The target was a fibronectin type-III domain-containing protein from Entelegynae, possibly a single domain of it: MNNSQLFKGLVTSFADPFVVGVPGEPHSCQVTNRTSDCIYLDCESGEDGGLQQIFQLEVMSTDSDKFIANLTSRSSPNFIVCSLPPKESFILVVYAVNSKGRSKQVALHSSTLAGPAKEKGMFKSYDLIFFI

The starting binder was a nanobody: QVQLVESGGGLVQAGGSLRLSCAASGFIPSISFMHWYRQAPGKEREWVAAIDTRTGITHYADSVKGRFTISRDNAKNTVYLQMNSLKPEDTAVYYCNVFQVLDYGRVDSYWGQGTQVTVSA

Computed backbone of the complex, before any changes:
Amino acid sequence: MNNSQLFKGLVTSFADPFVVGVPGEPHSCQVTNRTSDCIYLDCESGEDGGLQQIFQLEVMSTDSDKFIANLTSRSSPNFIVCSLPPKESFILVVYAVNSKGRSKQVALHSSTLAGPAKEKGMFKSYDLIFFI
Amino acid sequence: QVQLVESGGGLVQAGGSLRLSCAASGFIPSISFMHWYRQAPGKEREWVAAIDTRTGITHYADSVKGRFTISRDNAKNTVYLQMNSLKPEDTAVYYCNVFQVLDYGRVDSYWGQGTQVTVSA
Repeated sequence: MNNSQLFKGLVTSFADPFVVGVPGEPHSCQVTNRTSDCIYLDCESGEDGGLQQIFQLEVMSTDSDKFIANLTSRSSPNFIVCSLPPKESFILVVYAVNSKGRSKQVALHSSTLAGPAKEKGMFKSYDLIFFI
Repeated sequence: QVQLVESGGGLVQAGGSLRLSCAASGFIPSISFMHWYRQAPGKEREWVAAIDTRTGITHYADSVKGRFTISRDNAKNTVYLQMNSLKPEDTAVYYCNVFQVLDYGRVDSYWGQGTQVTVSA
């Protein structure tokens, strides 16, 4: 067992003893739908690094420079983020996480559509629903 | 630190065109977006267009789609906004912005001084 090639092979194995690592980044990300208050994001998962991975989406408004939301998906890098202000610009940051750490992040731009026109100071949309 | 200087604003008749420029000095990381915003008198600042510095992919507000074009000269760190078919409602101060996405949810944002665009009826 202890010859120079076996020793080299064992030393190489000891120099890199783990097959686990952080996940690969999600990829092929696309915004697949947008509304006045929601954005739909679909990505493909990368390698899990040999450990169970989850996916995170961070949403930041470029209009306000503020963090808006952080969503977790335990099965796939697919997200629906809602309750966003209309007619606003966002950056979507997606990454994978396992017990070793987090992947590189992927960033995309998206925006919400304009909402329906509102009469100033008259009533909220839920009042319209109950009125009818 | 990133510094931004806009130019190319002015007075133009409705239906006309202008080209805005934004010269950026300093380092712009690969995960960054360059934007045009505008602010009309008495209104909140609104986003107009974005370009991803890594991919060159562009995005537009619905109100300007098909009329405005954002582009970038990578060699000069200069972003442009070509504005065609201008309407009086396009009258505003136009601002250039760099939005840097940093690790772990951190961001940096840099703004220029703005350039006035006035579209007469």

The site lay mostly on the target's strands. It combined hydrophobic side chains (M60, I91, A107, L108) with polar and charged ones (D65, S89, H109), while loops supplied T62, D63, K87 and Q105. Numbering runs sequentially along each chain and follows no antibody scheme. All structures and changes in binding came from a computational model judging predicted interfaces, and none was measured.

Each round mutated the current lead, meaning the best design so far. Round 1 made F33->A in CDR1 of the starting binder, removing a ring that rested against the target's I91, A107, L108 and H109. This was expected to reduce affinity greatly. No reliable bound arrangement emerged, probably because a methyl group could not cover the patch that the ring had filled.

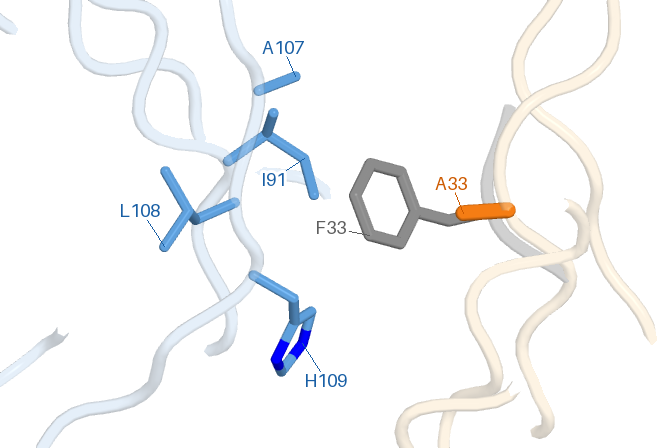
F33->A is laid onto the earlier pose, with the old side chain gray, the new one orange, and target residues I91, A107, L108 and H109 blue. Throughout, dashed lines are the polar contacts of just the one model drawn; some don't hold up in repeat predictions, and the text doesn't count them.

Round 2 tried F99->N in CDR3, where the phenylalanine lay against the target's T62 and I91. Expected affinity fell steeply. The model could not place this variant with confidence either, which suggested that a small polar amide was a poor substitute for a broad hydrophobic ring.

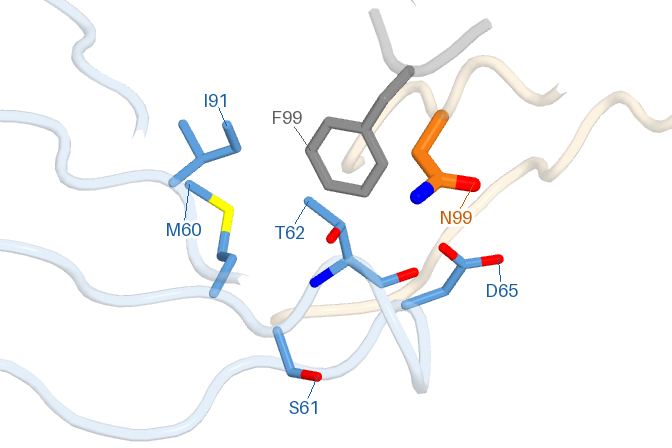
F99->N is overlaid on the earlier pose near target residues M60, T62, D65 and I91.

In round 3, R54->L replaced a CDR2 arginine that only grazed the target's A107. A large reduction in affinity was predicted. The variant had no dependable pose, and so faint an original contact did not explain the loss.

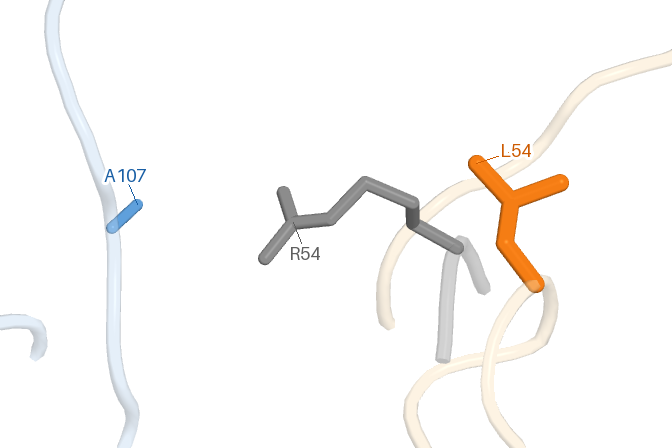
R54->L is overlaid on the earlier pose beside target residue A107.

Round 4 paired L102->Y with S109->N in CDR3. The backbone of L102 had hydrogen-bonded to the target's Q105, and S109 to the target's D65. Together the mutations were expected to reduce affinity. Y102 kept the backbone bond, which needs no particular side chain, whereas N109 lost the bond to D65 and merely brushed the target's T62. Losing D65 was a plausible cause, though the two mutations were not separated.

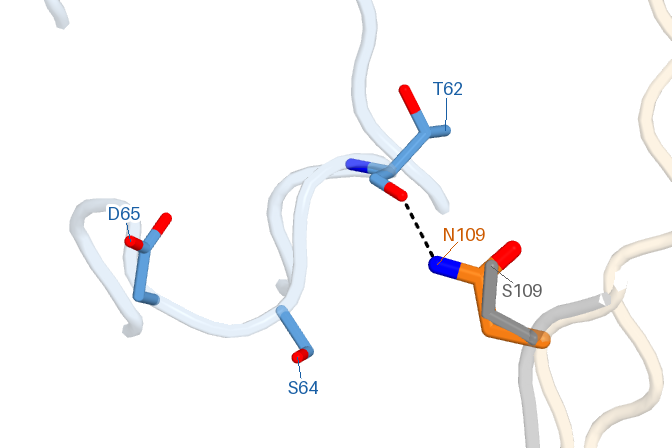
S109->N is shown with target residues T62, S64 and D65.

Round 5 made I31->N at a CDR1 position with no lasting target contact. The mutation was expected to enhance affinity, and this variant became the current lead. N31 made no lasting contact either, but the binder's V101 now leaned on the target's I91. Any benefit was probably indirect, perhaps through a small adjustment of the loops.

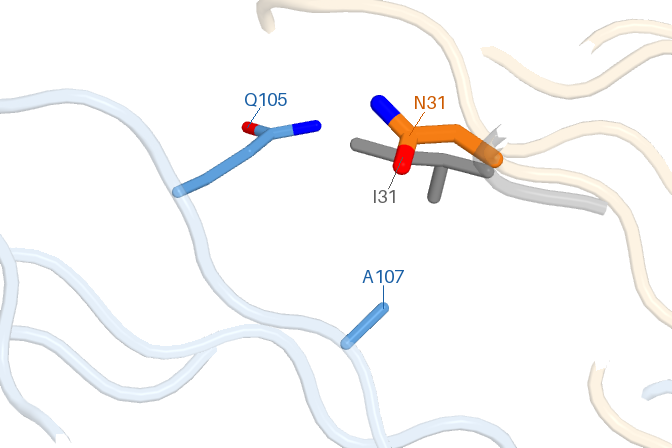
I31->N is shown with target residues Q105 and A107.

Round 6 tried F99->L. In the current lead, the ring touched the target's T62, D65 and I91. The prediction was a severe loss of affinity. Of those partners, leucine kept only T62. The binder also lost the contact of V101 with target I91, and the hydrogen bonds from Y37 to the target's D63 backbone and from S109 to target D65. A new salt bridge from D103 to target R102 and a backbone bond from G105 to target E58 did not compensate. Taken with the asparagine result, this implied that position 99 needed the size and flat shape of the ring as well as hydrophobicity.

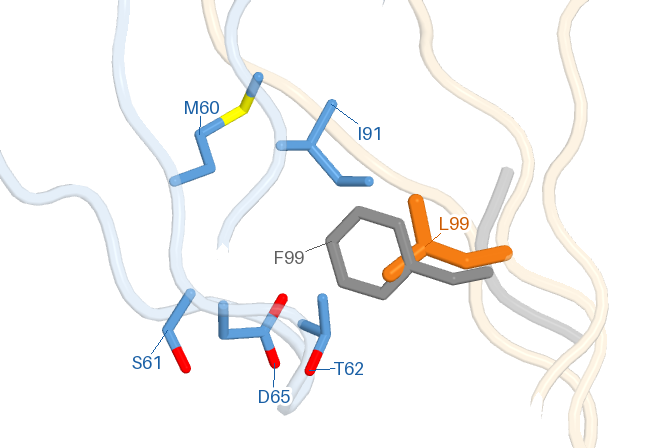
F99->L appears among target residues M60, T62, D65 and I91.

In round 7, D52->E lengthened a CDR2 side chain that had scarcely reached the target's A107. Enhanced affinity was expected, and E52 joined N31 in the current lead. The glutamate lay against the target's L108 and H109 and hydrogen-bonded to the H109 backbone. Its extra methylene apparently carried the same charged group far enough to meet the strand.

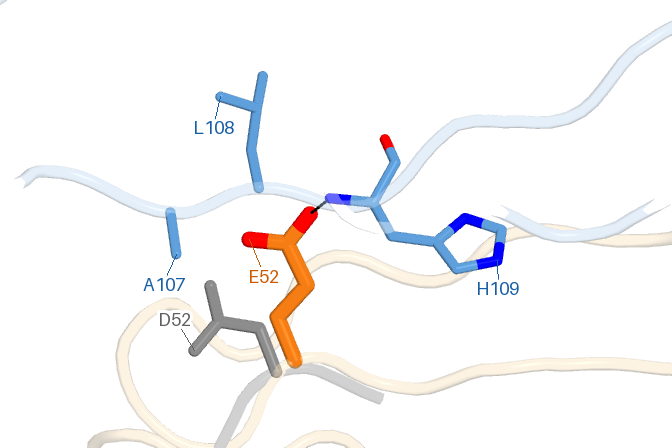
D52->E is shown beside target residues A107, L108 and H109.

Round 8 combined H35->Q in CDR1 with V107->I in CDR3. The histidine had rested on the target's T62, and the valine on its M60. The pair was expected to enhance affinity, and both were carried forward. Q35 stayed against T62 and added hydrogen bonds to the target's T62 and S89, while I107 remained on M60. A flexible amide suits hydroxyl partners, and a larger aliphatic group suits methionine, so either mutation or both could have helped.

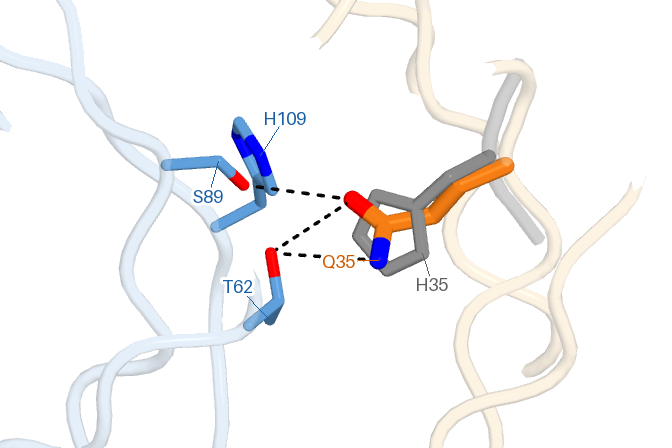
H35->Q is shown with target residues T62, S89 and H109.

Round 9 introduced F33->Y and D103->G. F33 had covered the target's I91, A107, L108 and H109, while D103 in CDR3 only skimmed its Q105. Predicted affinity declined. The tyrosine kept I91 and H109 and hydrogen-bonded to the A107 backbone, but neither it nor the binder's E52 lay against L108. G103 still skimmed Q105. Elsewhere, I107 gained contact with target D65, and E46 lost its salt bridge to target K87. The added hydroxyl may have unseated the ring, although the glycine could also have contributed.

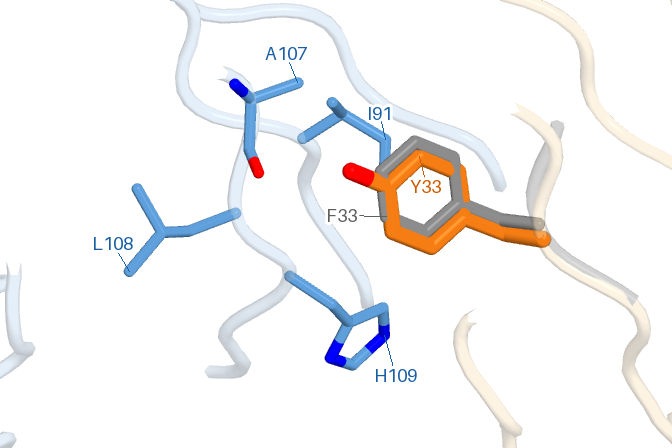
F33->Y appears with target residues I91, A107, L108 and H109.

Round 10 made H59->F in CDR2, where the histidine sat against the target's H109. This mutation was expected to reduce affinity. The new ring reached both L108 and H109 of the target, and the binder's W47 and I107 gained contacts too. However, F33 lost target H109, and Q35 lost its close fit with target T62 and its bond to target S89. The local gain seemed to come at the expense of other interface residues.

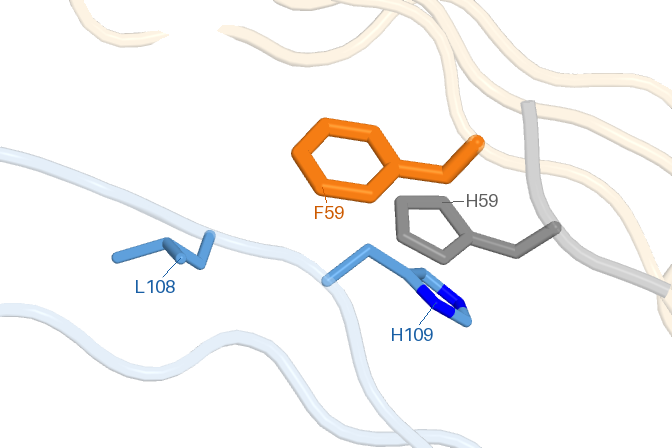
H59->F is shown beside target residues L108 and H109.

In round 11, S109->G removed the binder side chain that hydrogen-bonded to the target's D65. Affinity was expected to drop sharply. Glycine held no stable contact and the pose shifted, separating the binder's F99, V101 and E46 from the target's D65, M60 and K87, respectively. The missing side chain and a more flexible backbone may both have loosened CDR3.

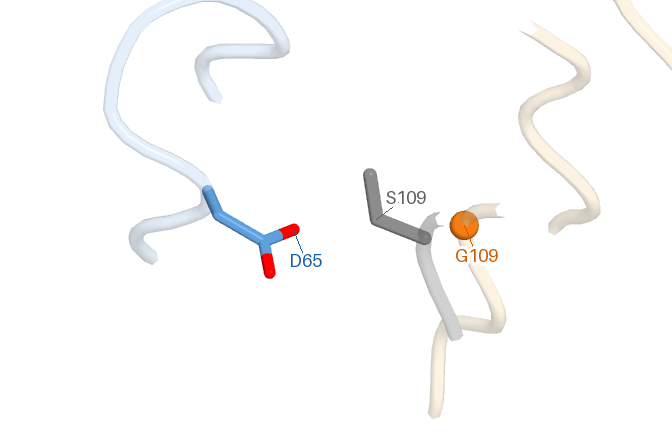
S109->G is shown with target residue D65.

Round 12 brought together Q35->P and L102->I. Q35 had bonded to the target's T62 and S89, and L102 by now only brushed its Q105. The expected result was much weaker affinity, and no trustworthy pose was found. Proline was the likelier cause, since it lacks glutamine's side-chain amide and can distort a strand, but it was not tested alone.

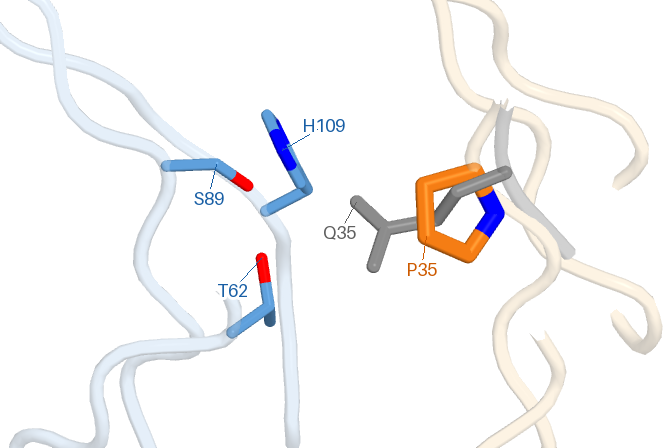
Q35->P is overlaid on the earlier pose near target residues T62, S89 and H109.

Round 13 tried S109->T, again replacing the serine bonded to the target's D65. Expected affinity was essentially unchanged, and the current lead kept serine. Threonine rested against D65 without the hydrogen bond, and the salt bridge from E46 to target K87 disappeared. Compared with glycine and asparagine, this suggested that a small side chain touching D65 mattered more than the bond itself.

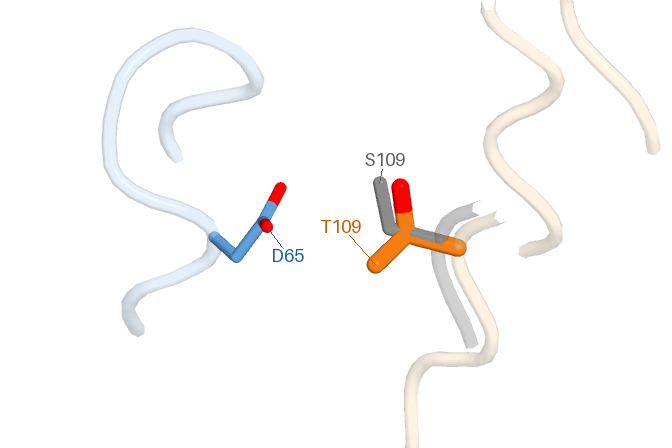
S109->T is shown with target residue D65.

Round 14 combined R54->G with I107->P. The arginine had lightly touched the target's V106 and A107, and the isoleucine had lain on its M60. These mutations were expected to reduce affinity greatly. G54 had no persistent contact, while P107 met the target's M60 and V93. Despite some new contacts elsewhere, Q35 lost its bonds to target T62 and S89, and Y37 lost its bond to the target's D63 backbone. Disruption of this polar cluster was a likely cause, though the round could not assign it to either mutation.

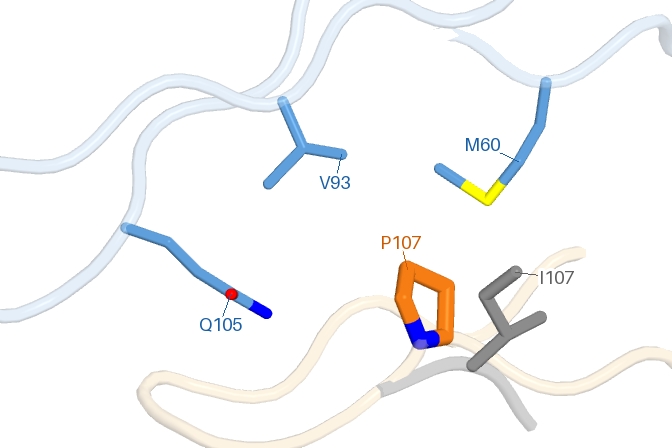
I107->P is shown near target residues M60, V93 and Q105, with the old binder laid onto the new pose.

Round 15 made I107->P alone, at the same contact with the target's M60. A large fall in affinity was again predicted. Proline still touched M60, and the binder's N31, Y37 and V101 gained contacts, but Q35 lost its hold on the target's T62 and S89. Proline was therefore sufficient for a large loss, perhaps because its constrained backbone changed how the binder sat.

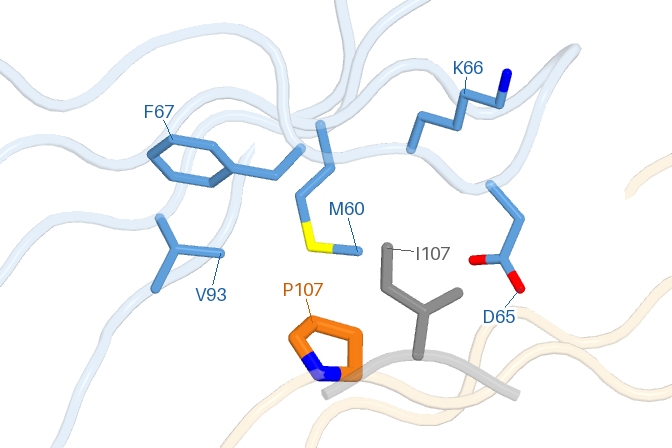
I107->P appears with target residues M60, D65, K66, F67 and V93.

In round 16, D103->A removed a binder charge that lay just within reach of the target's Q105. No appreciable change in affinity was expected, and the mutation was not kept. Alanine touched Q105 just as faintly, so the carboxylate had probably contributed little.

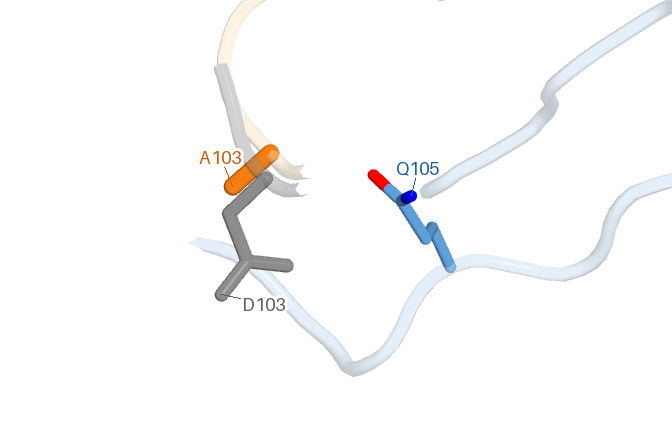
D103->A is shown beside target residue Q105.

Round 17 made D103->N, exchanging the same acid near the target's Q105 for an amide. Predicted affinity stayed about level, and the current lead was retained. Asparagine also only grazed Q105, consistent with a peripheral position. The salt bridge from E46 to target K87 was lost once more without evident cost.

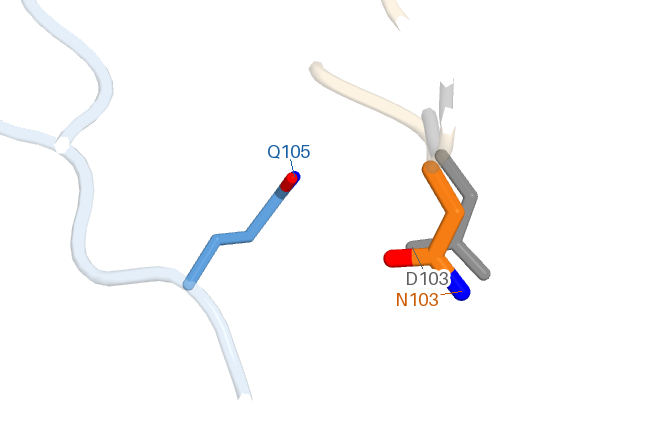
D103->N is shown beside target residue Q105.

The best design overall came from round 8 and carried I31->N, H35->Q, D52->E and V107->I. It was expected to have much higher affinity than the starting binder, and its interface was predicted with confidence.

Its sequence was: QVQLVESGGGLVQAGGSLRLSCAASGFIPSNSFMQWYRQAPGKEREWVAAIETRTGITHYADSVKGRFTISRDNAKNTVYLQMNSLKPEDTAVYYCNVFQVLDYGRIDSYWGQGTQVTVSA

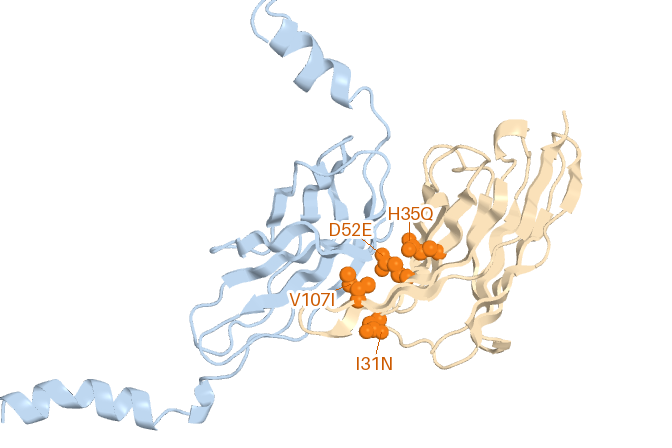
The whole final complex is shown with the target pale blue, the binder pale orange, and side chains that differ from the start as orange spheres.

For this target, the predictions favored phenylalanines at binder positions 33 and 99, both meeting the target's I91. They also favored glutamate at 52, long enough to reach the target's H109 backbone, and asparagine over isoleucine at 31. Glutamine at 35, bonding to the target's T62 and S89, was favored jointly with isoleucine at 107, resting on its M60. Binder position 109 did best with serine or threonine against target D65, and histidine at 59 and arginine at 54 were worth keeping, the latter for unexplained reasons. In the binder's framework, Y37 bonded to target T62 and D63, and W47 lay on target S89, H109 and S111, though neither was varied.

Binder position 103 tolerated alanine or asparagine, and the E46 salt bridge appeared dispensable. The predictions argued against shrinking either phenylalanine, putting glycine at 109, placing proline at 107 and possibly 35, or adding contacts at the cost of the hydrogen bonds around the target's T62, D63 and S89.